Researcher: How does a binder cover a helical surface where leucines, valines and aromatic rings lie among charged and polar side chains? The target is a bacterial DUF7079 domain-containing protein, and we start from a 67-residue minibinder.

Target: MNDQNAHLAPDVAALLERRQDIWLALSPLWLEREPREAEYQHMAEVVEAQGLSFQELEKLYRLEMAPVLVREQVSMTPNFKGFDDSQLLSRLLQHTHRLTRGRRMFWLLFSGLATMPSRHRYGNLLEVLHLRGNTPR

Starting binder: PPDDPDSPEGRRRRRMIDEIAADVVRDIENGNGPGDLGAFLNDIPLVFYLFRYYYKRDPNFLYYLFA

Computed backbone of the complex, before any changes:
């Protein structure tokens, strides 16, 4: 039992290491307040530094982040202050490492509901990336 | 600088990342939280909640969903 799960720590740690910068950078898309211009520029810088294609960014947004973080935008306790980094990363990691093929298909179909409150902000990020002219692909 | 992995800040960040990953693995190993099926089953109520939440705030939200 425990031996079958002993090797999961490297896969989980590798996922977190690969994602922690981009997950933290994009999290202001889900705050109650509008992201500042400097925050949009930082998001774009991290997208570029990670070498993310448009398709990779879109799947990250729709499948990994929005299903978790939309709850902050529909909560009765609005988040104006920002996320605790450790708690944010833990929630995203727990969701993403169990994102099986079936759950990916589900969210490809229903991500429109999860992305609805953040969609205009995501559009602003895409415009910043376009204006910078550095988006891969 | 924060980007230096040997700096005090870099060491703290690496420890935070390792602790988060270890905590998640520990929960998996101890059977804490949902399995793959349980995680999927938790997605379904969220979709219904979001649908009801948006409809109560703006009955025209379906227009935006299809546009």

Modeller: All structures and binding effects here are computed rather than measured. The binder's first helix lies against target Leu16 and Leu93, its second against target Arg103 and Trp107, and its third near target Met116. Each round mutates the parent, the best binder so far.

Researcher: Is D27L with G35Y an upgrade?

Modeller: No, more of a predicted sidegrade, so the parent stays. Like the residues they replace, Leu27 only grazes target Gln94 and Tyr35 only grazes target Arg98. The added hydrophobic surface seems to find little to cover.

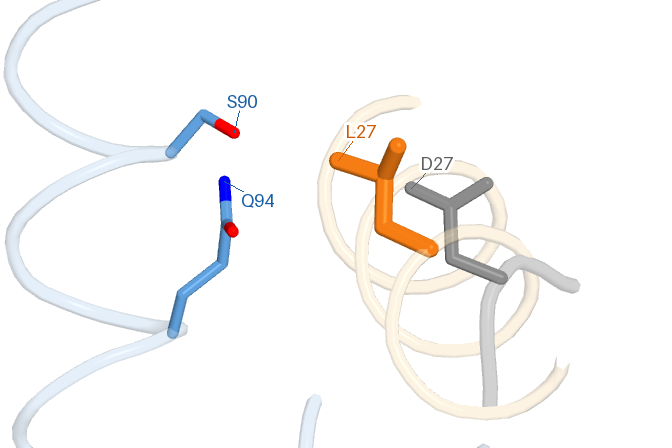
D27L beside target Ser90 and Gln94, with the old side chain gray, the new one orange and target residues blue. Here and below, any dashes link polar atoms that lie close in one sampled model; the text goes by what most predictions agree on, which may be fewer bonds.

Researcher: Say we introduce I20V, E29S, F40R and F61I. Gain, loss, or no real change?

Modeller: A predicted loss. The shorter Val20 gives up target Ser86, and Arg40 loses the phenylalanine's packing against target Arg103 and Phe106. Putting a positive charge near another arginine plausibly outweighs Ser29's new hydrogen bond to target Asn5.

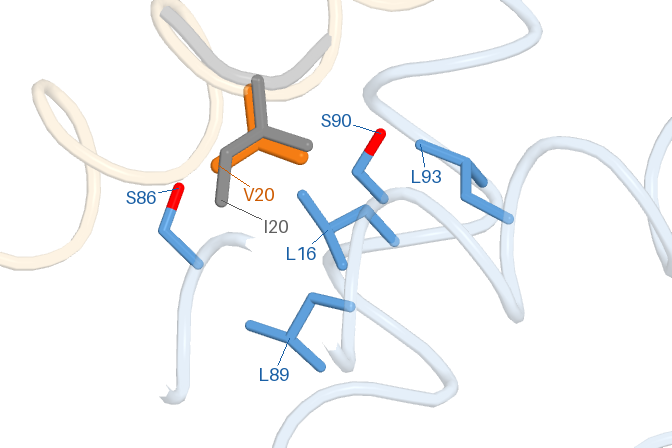
I20V among target Leu16, Ser86, Leu89 and Ser90.

Researcher: Is the V24D, I28E, E29D, L65F variant tighter or looser than the parent?

Modeller: Far looser in the prediction, with no reliable placement on the target. The parent's Val24 nestles against target Val12 and Leu93, where burying a carboxylate would probably be costly, though the other mutations may contribute.

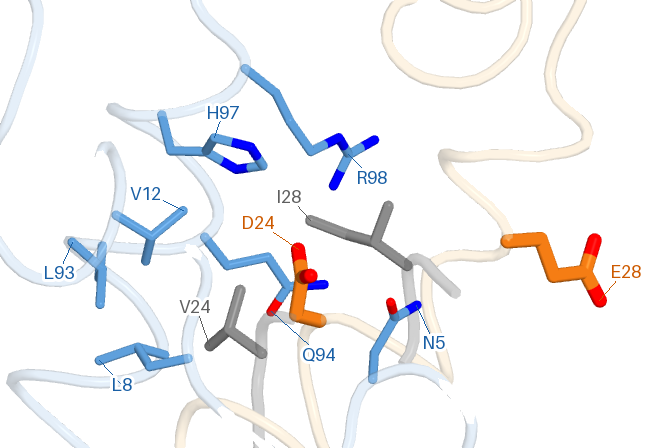
V24D and I28E near target Val12, Leu93, His97 and Arg98.

Researcher: Claim: the A39W, Y54L variant and the parent bind about equally. True or false?

Modeller: False; it is predicted to bind worse. Trp39 adds packing against target Arg98, but Leu54 loses the tyrosine's hydrogen bond to the target's Leu113 backbone and its reach to Pro117. That shorter, nonpolar side chain may be the problem.

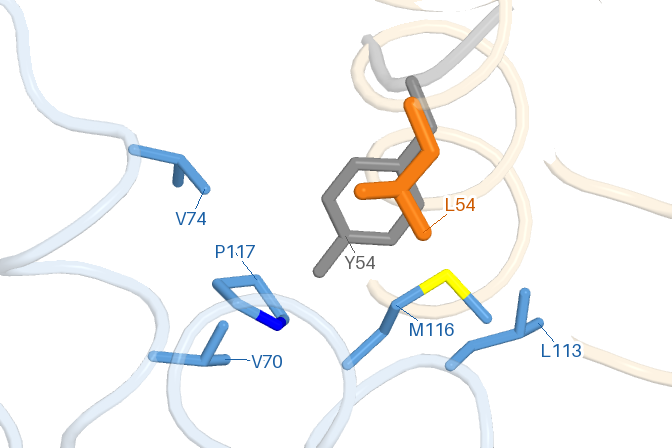
Y54L beside target Leu113, Met116 and Pro117.

Researcher: Is D43F with Y54F an upgrade?

Modeller: No, a large predicted downgrade, and the bound arrangement is uncertain. The parent's Asp43 forms a salt bridge with target Arg103 and a hydrogen bond with target Trp107. Phenylalanine can do neither, and at position 54 it lacks the hydrogen-bonding hydroxyl. Either loss could matter.

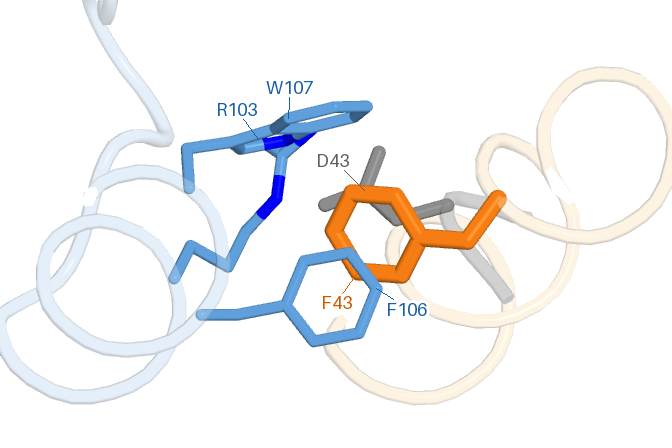
D43F near target Arg103, Phe106 and Trp107, with the variant laid onto the parent's pose.

Researcher: Suppose we make D18N, D23Q, I28E and D36E. Gain, loss, or no real change?

Modeller: No real change is predicted. Glu36 loses the aspartate's salt bridge to target Arg98, while Glu28 gains a bridge to that arginine and swaps packing against target His97 for a hydrogen bond. These shifts may cancel. Binder positions 18 and 23 hardly engage.

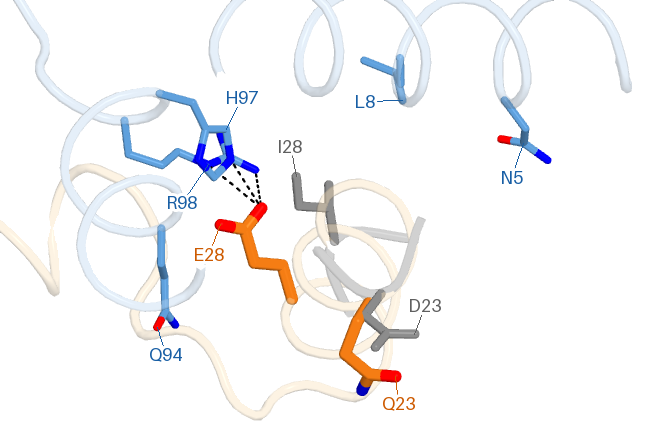
I28E and D23Q with target Gln94, His97 and Arg98.

Researcher: Does Y49F with L65A bind tighter or looser?

Modeller: Neither; modelled affinity matches the parent. Phe49 still rests against target Val74 without the tyrosine's hydrogen bond. Ala65 gives up the leucine's packing against target Gly112, Leu113 and Met116, but its backbone hydrogen-bonds to target Arg119, perhaps compensating.

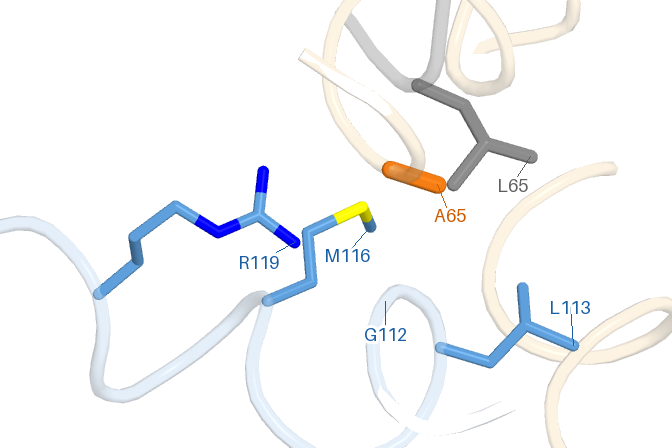
L65A beside target Gly112, Leu113, Met116 and Arg119.

Researcher: Claim: G35E with L65M leaves binding about equal. True or false?

Modeller: False; computed binding is worse. Met65 keeps the leucine's partners, Glu35 finds no lasting partner, and the backbone of binder Pro34 loses its hydrogen bond to target Arg98. That bond also disappears in neutral variants, so the contacts leave this unexplained.

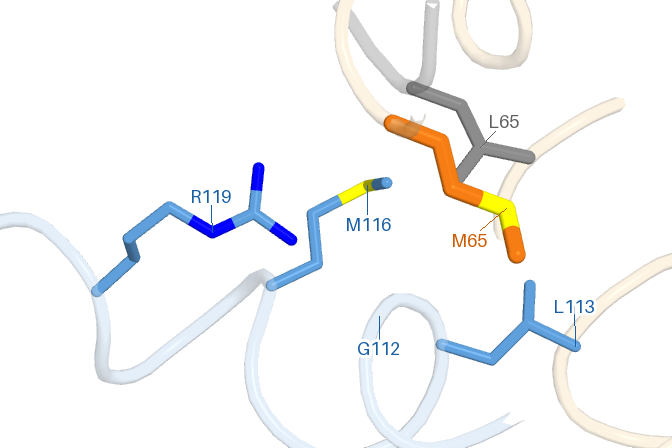
L65M against target Gly112, Leu113 and Met116.

Researcher: Is the combination D3H, F48L, F61A and Y64E an upgrade?

Modeller: Yes, a predicted upgrade, and all four carry forward into the new parent. Ala61 only brushes target Met116, which the phenylalanine packs against, and His3, Leu48 and Glu64 make no steady contact. Binder Phe66 now meets target Leu113. Removing bulky rings may let the third helix settle differently, but no single mutation can take credit.

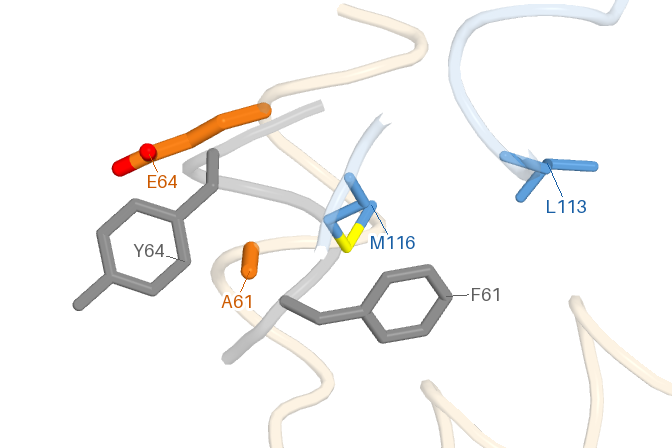
F61A and Y64E with target Leu113 and Met116.

Researcher: Say we add A39E and L65R to this parent. Gain, loss, or no real change?

Modeller: A large predicted loss. Glu39 adds salt bridges to target Arg98 and Arg103, but binder Asp36 loses its own. Arg65 abandons target Gly112 and Leu113 and sits close to target Arg119. Repulsion and lost packing plausibly outweigh the new charge pairs.

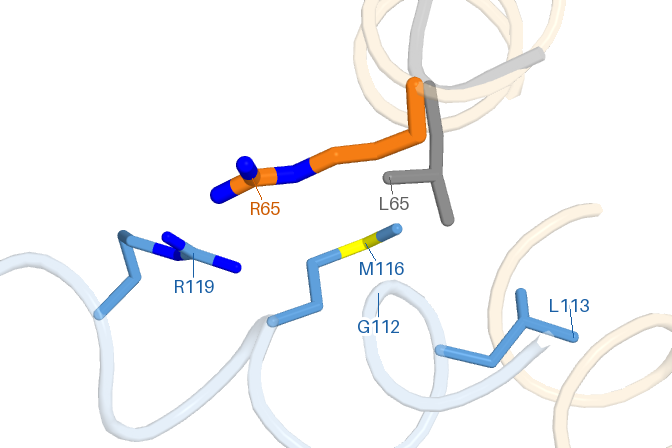
L65R near target Leu113, Met116 and Arg119.

Researcher: Is the P34W, L62Y variant tighter or looser?

Modeller: Much looser, as modelled. Neither new ring keeps even the light contact of the residue it replaces. Binder Leu65 also loses target Gly112, and binder Phe66 loses target Leu113, suggesting an indirect disturbance of the third helix.

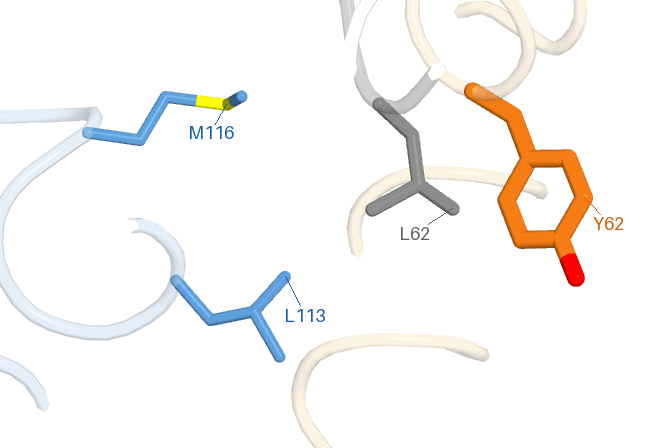
L62Y with target Leu113 and Met116.

Researcher: Claim: a variant with R13Q, M16S, A39L and L62Q binds about as well as the parent. True or false?

Modeller: False; predicted binding is far worse. Gln13 loses the arginine's hydrogen bond to target Gln20 and salt bridge to target Asp21. Ser16 loses the methionine's packing against target Asp85 and Ser86. Leu39 keeps the alanine's partners, but third-helix packing thins again, so several losses may add up.

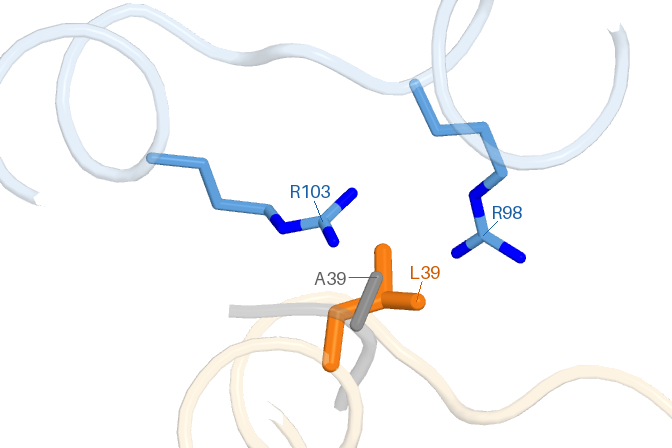
A39L beside target Arg98 and Arg103.

Researcher: Is M16E with D36P an upgrade?

Modeller: No, a predicted downgrade. Pro36 still touches target Thr100 but cannot replace the salt bridge to target Arg98. Glu16 loses the methionine's packing, perhaps because a carboxylate is unwelcome beside target Asp85.

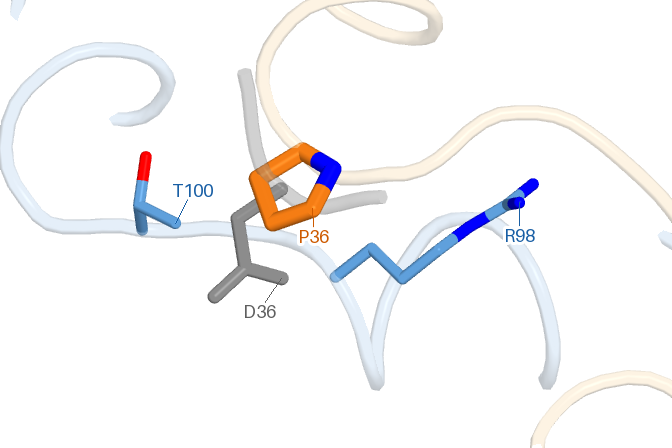
D36P beside target Arg98 and Thr100.

Researcher: Suppose we build in V24L, G31Q, D43L and L62H. Gain, loss, or no real change?

Modeller: A large computed loss, with no dependable bound structure. Leu43 cannot reproduce the aspartate's polar bonds to target Arg103 and Trp107, and Leu24 might crowd the space valine fills between target Val12 and Leu93. Both are inferences from the parent.

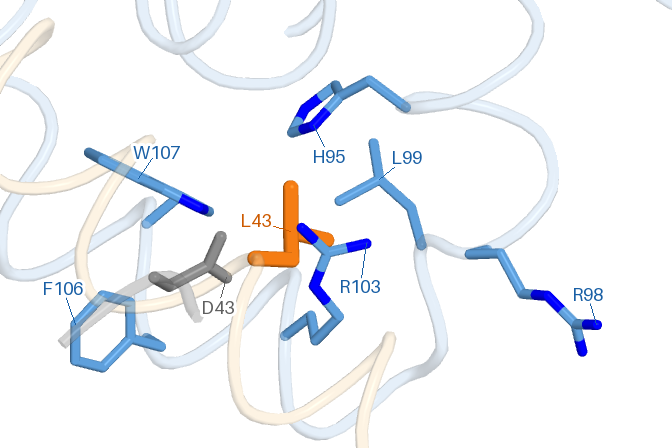
D43L near target Arg103, Phe106 and Trp107, with the variant laid onto the parent's pose.

Researcher: With P1Y, A21F, E29Y and G35Q, is binding tighter or looser?

Modeller: Far looser by prediction, and the binder has no convincing placement. Of these positions, only Ala21 packs against the target in the parent, at Ala13. A phenyl ring might wedge those helices apart, though that mutation isn't isolated.

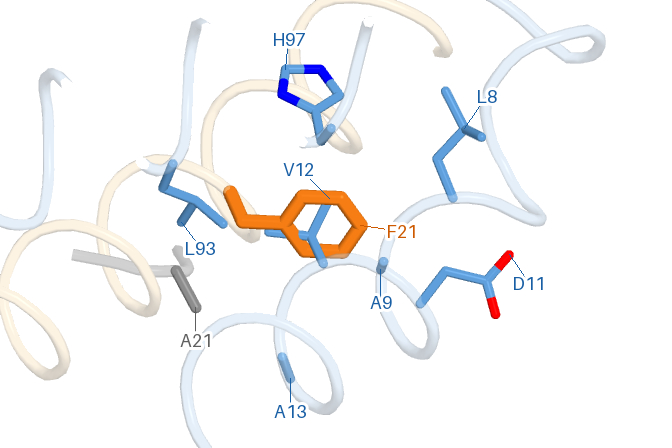
A21F near target Ala9, Val12 and Ala13, with the variant laid onto the parent's pose.

Researcher: Claim: the D36Y, D43M variant and the parent bind about equally. True or false?

Modeller: False; it is expected to bind far worse, with its position unresolved. The mutations remove the carboxylates paired with target Arg98 and Arg103. Each Asp43 replacement so far accompanies a large drop, suggesting its chemistry matters, although each comes with other mutations.

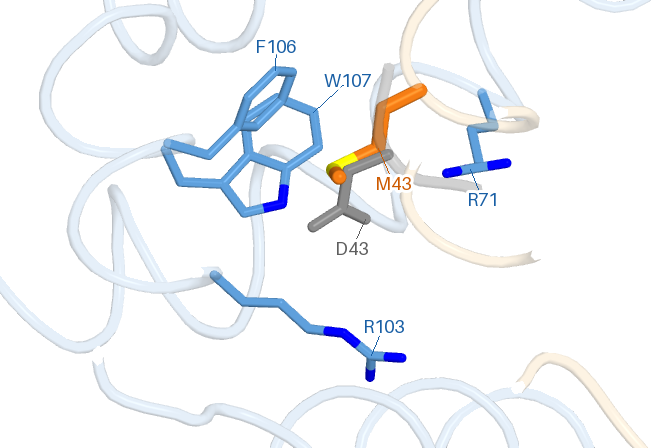
D43M with target Arg71, Arg103, Phe106 and Trp107.

Researcher: Is R13H with L65A an upgrade?

Modeller: Yes, a predicted upgrade, and both join the parent. His13 keeps the hydrogen bond to target Gln20 but drops the salt bridge to target Asp21. Ala65 retains target Gly112 and Leu113 while releasing Met116. Those contacts don't explain the gain. L65A is neutral alongside Y49F in the starting design, so the surrounding sequence or His13 may make the difference.

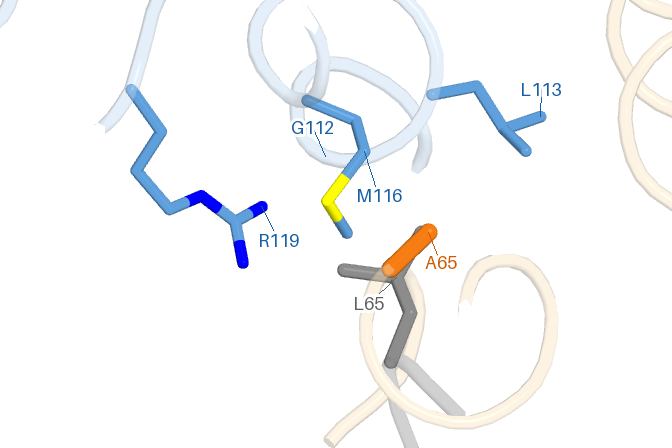
L65A with target Gly112, Leu113, Met116 and Arg119.

Researcher: Say we introduce Y49F and F51M. Gain, loss, or no real change?

Modeller: No real change in predicted binding, so neither is kept. Phe49 again holds its packing against target Val74 without the hydrogen bond, suggesting the hydroxyl is dispensable. Met51 reaches target Phe110 and Leu113, unlike the phenylalanine, with no net benefit.

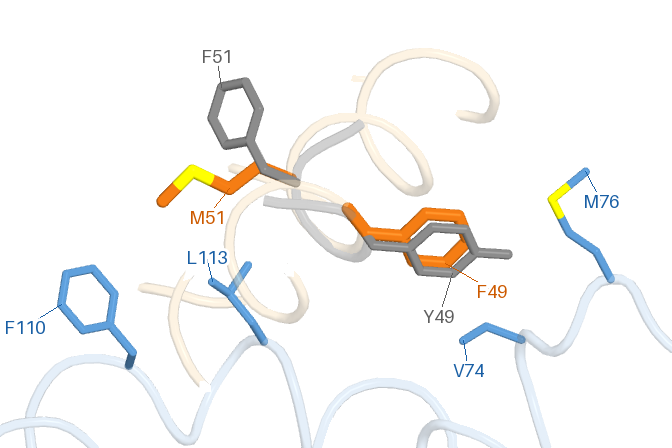
Y49F and F51M near target Val74, Phe110 and Leu113.

Researcher: Is the M16Q, A21G variant tighter or looser than the parent?

Modeller: Much looser in the model. Gln16 loses target Asp85 and Ser86, and Gly21 loses target Ala13. Binder Ile17 and Ile20 both leave target Leu16, and His13 loses its hydrogen bond. Binder Arg14 now pairs with target Asp21, suggesting the first helix shifts. Glycine may also destabilize that helix.

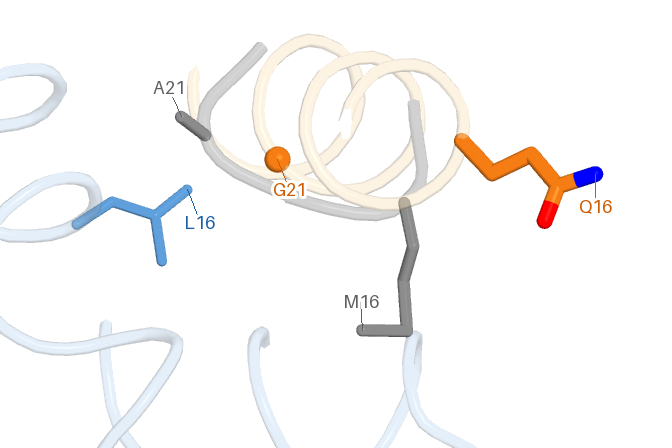
A21G and M16Q with target Leu16, the old binder laid onto the new pose.

Researcher: Which design comes out best overall?

Modeller: The one carrying D3H, R13H, F48L, F61A, Y64E and L65A. It has a confidently modelled interface and is predicted to bind far better than the start.

Final binder: PPHDPDSPEGRRHRRMIDEIAADVVRDIENGNGPGDLGAFLNDIPLVLYLFRYYYKRDPNALYEAFA

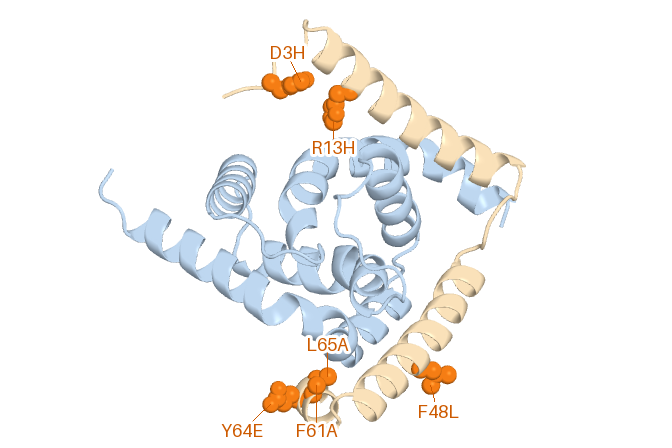
The final complex, with the target pale blue, the binder pale orange and side chains that differ from the start as orange spheres.

Researcher: What does this target want from a binder?

Modeller: Because the mutations come in groups, individual preferences are inferences. On the binder's first helix, the predictions favor a hydrophobic face of Met16, Ile17, Ile20, Val24 and Val25 around target Val12, Leu16, Ser86 and Leu93, with a small alanine at 21 and a partner for target Gln20 at 13.

On the second helix, they favor Asp43 for target Arg103 and Trp107, and an acid such as Asp36 for target Arg98. Binder Phe40, Leu46, Val47 and Leu50 cover the neighboring nonpolar surface, and Tyr54 bonds to the target backbone. Either tyrosine or phenylalanine serves at 49.

On the third helix, they favor alanines at 61 and 65, with Phe66 against target Phe110 and Leu113. They argue against charge or extra bulk at 24, glycine or a large ring at 21, polar replacements at 16 or 62, hydrophobic replacements at 43, and arginine at 40 or 65, beside the target's own arginines.